A surface that sets aromatic side chains among charged ones poses a double problem: a binder must cover the nonpolar rings while leaving the neighbouring acids and bases with either water or a polar partner. The target here, the C-terminal domain of Arabidopsis thaliana glutathione S-transferase U25, presented such a surface on its helices, and the binder was a nanobody. Every structure and outcome below came from prediction, and none was measured.

Target sequence: DPYQRAQAKFWGDFIDKKVYASARLIWGAKGEEHEAGKKEFIEILKTLESELGDKTYFGGETFGYVDIALIGFYSWFEAYEKFGSFSIEAECPKLIAWGKRCVERESVAKSLPDSEKIIKF

Starting nanobody: EVQLVESGGGLVQPGGSLTLSCAASGFTISYSSMAWYRQAPGKKRELVAGVIDESNIVYMDSVKGRFTISRDNAKNSVYLQMNSLRAEDTAVYYCAAIPTGPRGGIYWGQGTLVTVSS

Co-folded model of the target and the binder:
Amino acid sequence: DPYQRAQAKFWGDFIDKKVYASARLIWGAKGEEHEAGKKEFIEILKTLESELGDKTYFGGETFGYVDIALIGFYSWFEAYEKFGSFSIEAECPKLIAWGKRCVERESVAKSLPDSEKIIKF
Amino acid sequence: EVQLVESGGGLVQPGGSLTLSCAASGFTISYSSMAWYRQAPGKKRELVAGVIDESNIVYMDSVKGRFTISRDNAKNSVYLQMNSLRAEDTAVYYCAAIPTGPRGGIYWGQGTLVTVSS
């Protein structure tokens, strides 16, 4: 079943806007703004996990536009966990499994920065 | 409690128009992403129109130019204006919401039936 084009655009744009904005607060804000950003980031990921459901990829059986949009943030997850002192796997285990599936693809692995380099920043 | 209640469905002739309404309670729609989905018998639920924020609106190709999604923050409601209706638009239409803040998840209304038939 192909993932509908309009649905892919909606969720891709949602990621580009909402994940980016909330993640910036985890590593770039302090106090109440940081805590609010962390809570929103977690809830956004739960929403995306719900959209993923039991599918292999957001596009179903094929790696597609929404997967590309989110996987760029995946390599930053460990850094977000350290800056925000929380566990993404505890909150969203299906997204972590999805990320691992994605990075096993050679084209994705070659395109992503090493998570250890990200954390050392 | 987050609730979404759709209304405005009904029977209409090809070429006709309907306005669907979605009244939201338990959250404020002004900061939320909102969408209309539809599901015809035997088919997967598909996105018809969505608004991510005030400036980012998405439509499925087959309804572009015919359907308009809008919101009224004062009434905490989202609308789908459907013009030039066709038989293939026949479906149950669902309002969906992604509230901002601690109310994560995707919330769905009960659906409202639209039948386009001569």
């Amino acid at each position: 079943d192909p993932y509908q084009r309009a649905q892919a655009k909606f969720w891709g744009d949602f990621i580009d806007k909402k994940v980016y904005a909330s993640a910036r607060l985890i590593w770039g804000a302090k106090g109440e703004e940081h805590e609010a950003g962390k809570k929103e980031f977690i809830e956004i990921l739960k929403t995306l996990e719900s959209e993923l459901g039991d599918k292999t990829y957001f596009g179903g059986e094929t790696f597609g536009y929404v997967d590309i949009a989110l996987i760029g943030f995946y390599s930053w997850f460990e850094a977000y966990e350290k800056f925000g002192s929380f566990s993404i796997e505890a909150e969203c285990p299906k997204l972590i499994a999805w990320g691992k599936r994605c990075v096993e693809r050679e084209s994705v692995a070659k395109s992503l920065p090493d998570s250890e380099k990200i954390i050392k920043f | 409690e987050v609730q979404l209640v759709e209304s405005g469905g009904g029977l209409v002739q090809p070429g006709g128009s309907l306005t669907l309404s979605c009244a939201a309670s338990g959250f404020t729609i002004s900061y939320s992403s909102m969408a209309w989905y539809r599901q015809a018998p035997g088919k997967k639920r598909e996105l018809v129109a969505g608004v991510i924020d005030e400036s980012n609106i998405v439509y499925m190709d087959s309804v572009k130019g015919r359907f308009t999604i809008s919101r009224d923050n004062a009434k905490n409601s989202v609308y789908l204006q459907m013009n030039s209706l066709r038989a293939e638009d026949t479906a149950v239409y669902y309002c969906a919401a992604i509230p901002t803040g601690p109310r994560g998840g995707i919330y769905w209304g009960q659906g409202t039936l639209v039948t386009v038939s001569s």

Residues were numbered sequentially along each chain, without an antibody numbering scheme. In the starting model, the binder's I52 in CDR2 and I98 in CDR3 both rested against target F10 and F14, while its D53 and D61 formed salt bridges with target K17 and R5. This design served as the first lead, and each trial was built on the current lead and compared with it.

Trial 1 combined G105→A/I106→V in CDR3 and ranked far worse. The backbone of G105 had hydrogen-bonded to target T47, and I106 had lain against target W11 and E51. The variant could not be placed reliably on the target, so its contacts gave no way to divide the loss between the substitutions.

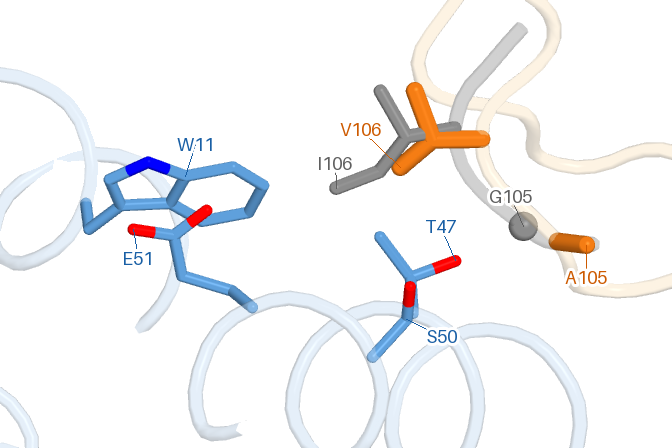
G105→A/I106→V with target W11, T47, S50 and E51; in the close-ups, old side chains are gray, new ones orange and target residues blue. In every panel, a dashed line is a polar contact in that particular model; the text goes by what most predictions agree on, which may be fewer bonds.

Trial 2, V51→M in CDR2, ranked about the same, and valine was retained. Both side chains only grazed target F10, so the longer methionine apparently had little to offer. Elsewhere, target K17 exchanged its salt bridge with binder D53 for a hydrogen bond with binder N56.

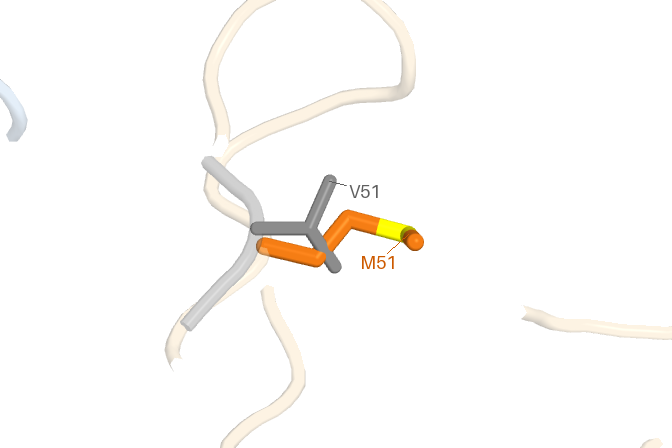
V51→M, with no target residue near enough to be drawn.

Trial 3 made G105→A alone, and the variant was expected to be a weaker binder. The backbone hydrogen bond to target T47 disappeared, as did the contacts of binder I98 with T47 and binder I106 with target E51. Glycine permits close approaches and backbone angles that other residues resist, so even a methyl group may have displaced the loop.

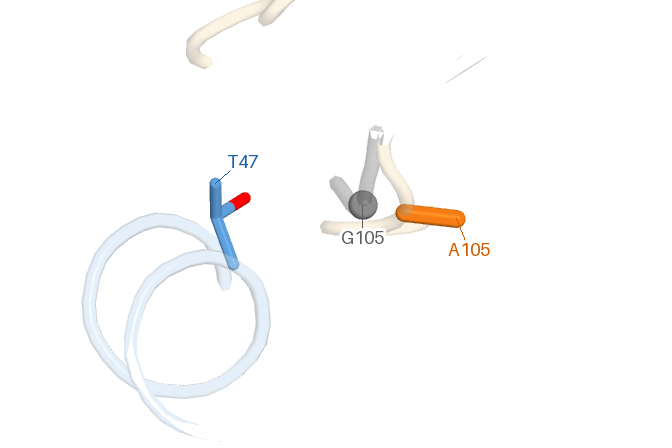
G105→A beside target T47.

In trial 4, N56→R in CDR2 left the ranking essentially unchanged and was not kept. Asparagine had rested against target D13; arginine hydrogen-bonded to that residue's backbone and lay along target K17. No salt bridge appeared, a reminder that opposite charges can be neighbours without pairing.

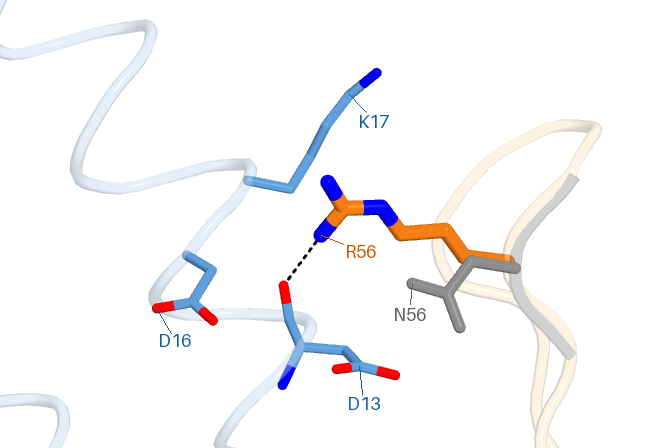
N56→R with target D13, D16 and K17.

Trial 5, Y31→W/G105→Y, ranked far below the current lead. Y31 in CDR1 had scarcely reached target K18, whereas G105 had supplied the backbone bond to target T47. No dependable binding geometry emerged. A ring probably fitted poorly where alanine had already been costly, although the tryptophan could also have contributed.

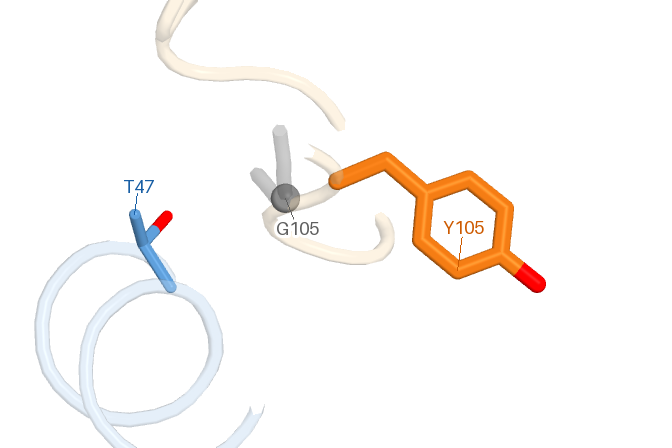
G105→Y beside target T47.

Trial 6 introduced G50→L/D53→A in CDR2, giving what was expected to be a much weaker binder. G50 had sat at the edge of target F10, and D53 had paired with target K17. The new complex was too uncertain to interpret, but crowding by leucine and removal of the carboxylate were both plausible costs.

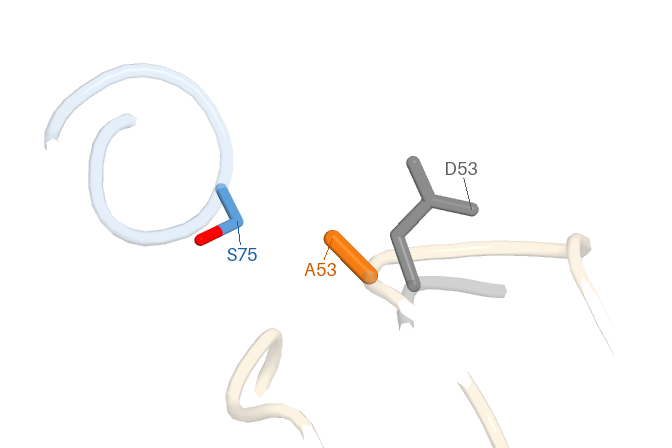
D53→A near target S75, with the old binder superimposed on the new pose.

Trial 7, G50→M/G105→N, also ranked far worse. It put side chains on two binder glycines, one marginally in contact with target F10 and the other bonded to target T47. Either substitution might have taken up needed space or strained the backbone, but the prediction settled on no trustworthy arrangement.

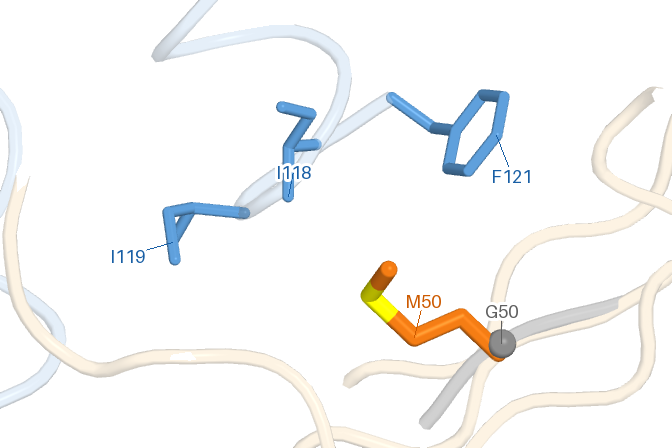
G50→M with target I118, I119 and F121, the old binder overlaid on the new pose.

With G50→S/G104→N, trial 8 was expected to yield a far weaker binder. In the current lead, G50 lay just within reach of target F10, and the backbone of G104 in CDR3 hydrogen-bonded to target E43. Although both replacements were modest in size, the variant's placement was unreliable, and neither could be blamed alone.

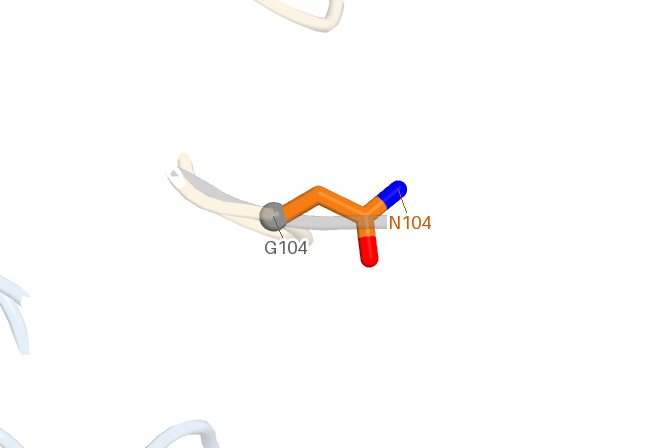
G104→N, with the old binder overlaid on the new pose and no target residue close enough to draw.

Trial 9 paired M34→A/V58→Y and ranked far worse. M34 in CDR1 had only brushed target F10, while V58 in CDR2 had fitted against target A6 and K9. Shortening the methionine might have loosened the nanobody's own core, and tyrosine might have overfilled the valine's space. Without a credible complex, both ideas remained conjecture.

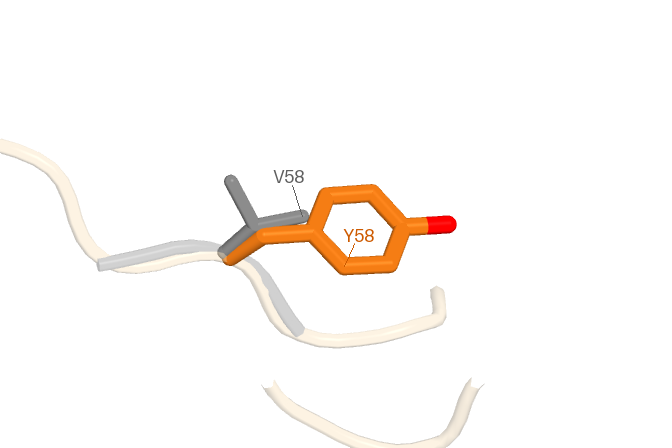
V58→Y, with the old binder superimposed on the new pose and no target residue within drawing range.

Trial 10, I98→L in CDR3, ranked level with the current lead, which kept its isoleucine. Leucine met the same target residues: F10, W11, F14 and T47. The two isomers differ in branching but offer similar nonpolar bulk, which appeared to be what this aromatic patch required.

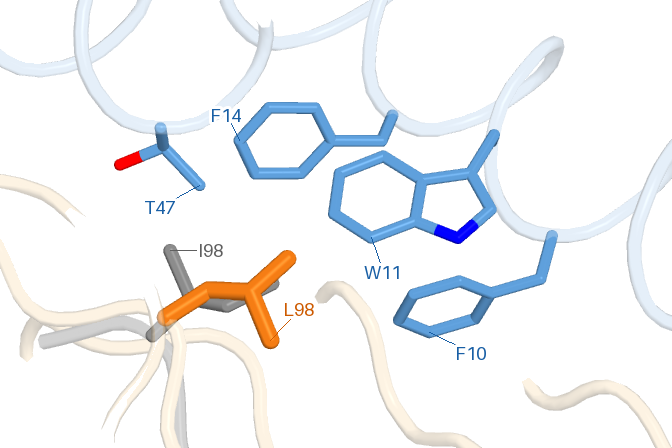
I98→L among target F10, W11, F14 and T47.

The variant in trial 11, I52→K/P102→R, was expected to be a much weaker binder. I52 had covered target F10, D13 and F14, whereas P102 in CDR3 had hardly met target E43. The new binding position was uncertain. Burying a charged amine in place of a hydrocarbon costs hydration, which made lysine the likelier cause, though it was never tested alone.

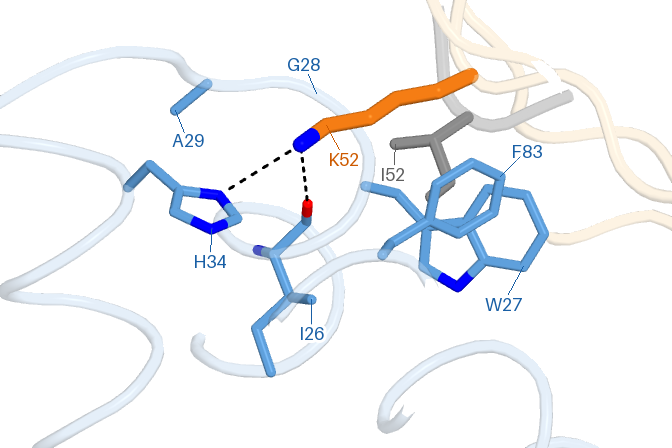
I52→K with target I26, W27, H34 and F83, the old binder overlaid on the new pose.

Trial 12, N56→K/P102→R, ranked better, and both substitutions were carried forward. K56 preserved the contact with target D13 and added a salt bridge to it, despite approaching the like charge of target K9. R102 remained as peripheral to target E43 as proline had been. Binder D53 also gained a salt bridge to target K18, and the backbone of binder G101 bonded to target E40. These polar links plausibly explained the gain, but neither substitution could be credited separately.

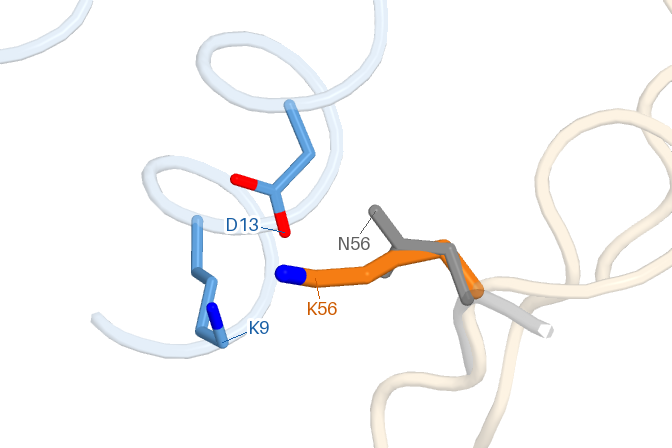
N56→K with target K9 and D13.

Trial 13, G104→H, ranked slightly better and became the current lead. Histidine kept the backbone hydrogen bond to target E43, added one from its side chain, and settled against target E43 and K46. Elsewhere, binder I52 reached target K17, and binder K56 no longer lay close to target K9. A polar, largely uncharged ring seemed well suited to a spot between an acid and a base.

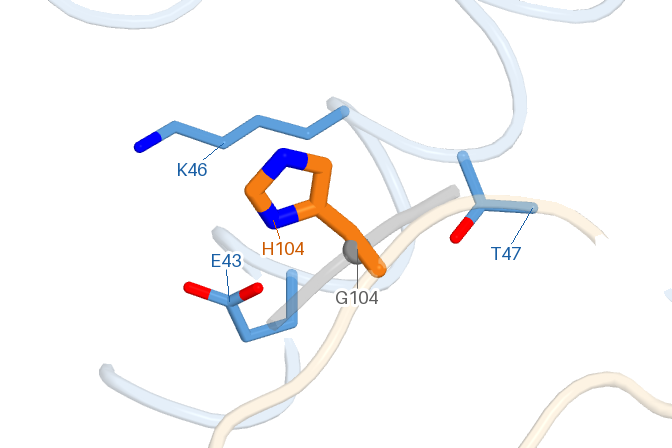
G104→H with target E43, K46 and T47.

Trial 14 made G101→I/I106→V in CDR3; the variant was expected to be a stronger binder and took over as the current lead. I101 gave up the backbone bond to target E40, and V106 still lay against target W11. Binder T100 newly met target F14 and E40, and framework E46 reached target Y3, while contacts with target Q4, A6 and T47 were lost elsewhere. Since neither new side chain gained a partner, the benefit may have come from a resettling of the loop, attributable only to the pair.

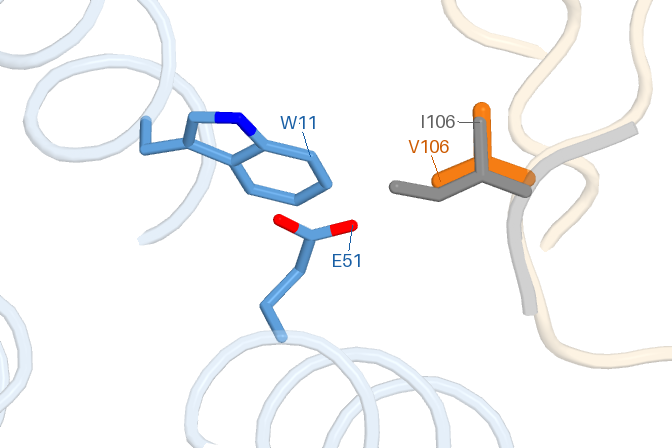
I106→V with target W11 and E51.

In trial 15, V51→Y made no appreciable difference to the ranking and was set aside. Like valine and methionine before it, tyrosine made only glancing contact with target F10, suggesting that this side chain had little part in the interface.

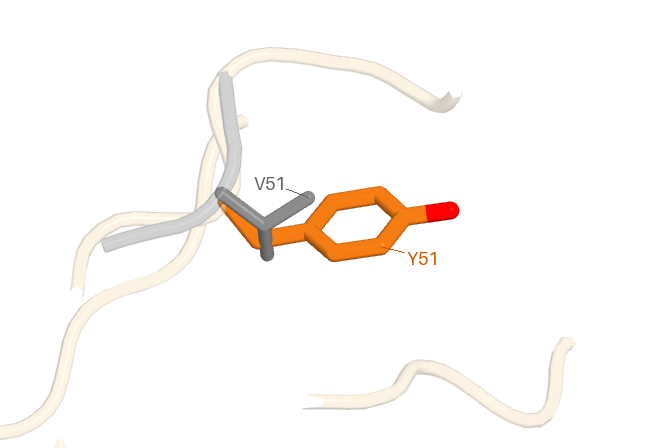
V51→Y, with no target residue close enough to appear.

Trial 16, S55→D/H104→G, ranked far worse. In CDR2, D55 formed a salt bridge with target K17, which serine had scarcely reached. G104 retained the backbone bond to target E43 but lost histidine's side-chain bond and its contacts with target E43, K46 and T47; binder T100 also lost its packing against target E40. The new salt bridge evidently did not compensate. Because histidine had originally brought only a slight gain, either it mattered more in the altered loop or the aspartate carried a cost of its own.

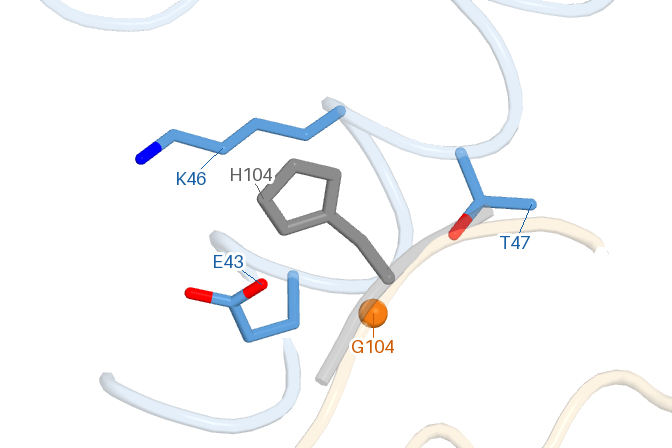
H104→G with target E43, K46 and T47.

Trial 17 introduced S33→W/S55→E, and the result was expected to be a far weaker binder. S33 in CDR1 had sat directly against target F14, with S55 on the fringe of target K17. No reliable complex was obtained. Tryptophan may have been too large for the serine's place, but an acid at binder position 55 was also suspect after trial 16.

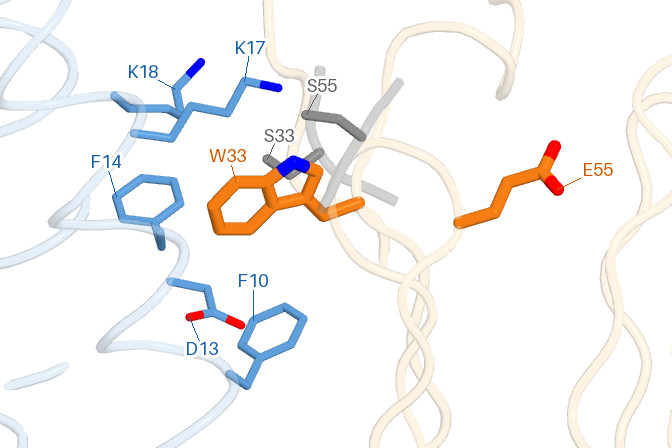
S33→W/S55→E with target F10, D13, F14, K17 and K18.

Trial 18, H104→R, ranked worse, so histidine stayed. Arginine still lay against target E43 and K46 and formed a salt bridge with E43. However, histidine's backbone and side-chain hydrogen bonds and its contact with target T47 were gone, and the new positive charge sat near target K46. Those penalties probably outweighed the ion pair.

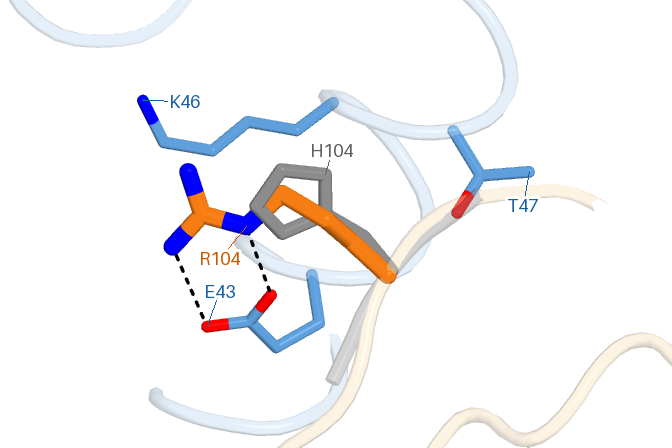
H104→R with target E43, K46 and T47.

The best design overall was that of trial 14, which carried N56→K/G101→I/P102→R/G104→H/I106→V. It ranked far better than the start, and its interface was predicted with confidence.

Final nanobody: EVQLVESGGGLVQPGGSLTLSCAASGFTISYSSMAWYRQAPGKKRELVAGVIDESKIVYMDSVKGRFTISRDNAKNSVYLQMNSLRAEDTAVYYCAAIPTIRRHGVYWGQGTLVTVSS

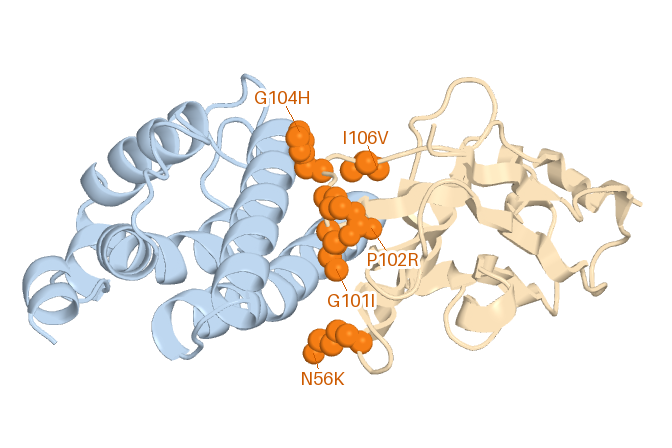
The whole final complex, with the target pale blue, the binder pale orange and side chains that differ from the start as orange spheres.

Taken together, the predictions favored a nonpolar centre over target F10, W11 and F14. On the binder, this meant isoleucine at 52, isoleucine or leucine at 98 and an aliphatic residue at 106, supported by S33, A35, L47 and T100. Around that centre they favored matched polar partners: binder D53 for target K17, D61 for target R5, K56 beside target D13, and hydrogen bonds from binder Y37 and T100 to target Q7 and E40. In CDR3, the preferred arrangement was histidine at 104, against target E43 and K46, followed by glycine at 105, whose backbone reached target T47. The binder pairs K56/R102 and I101/V106 were each supported only as pairs, and position 51 tolerated larger residues without benefit.

The clearest things to avoid in the binder were a side chain at 105 and arginine at 104. With less certainty, because the substitutions came in combinations, the predictions also disfavored replacing G50, placing a charge at 52, adding large rings at 33 or 58, and putting an acid at 55. An added salt bridge was not enough in itself: the favored designs also preserved the close packing and the backbone hydrogen bonds to target E43 and T47.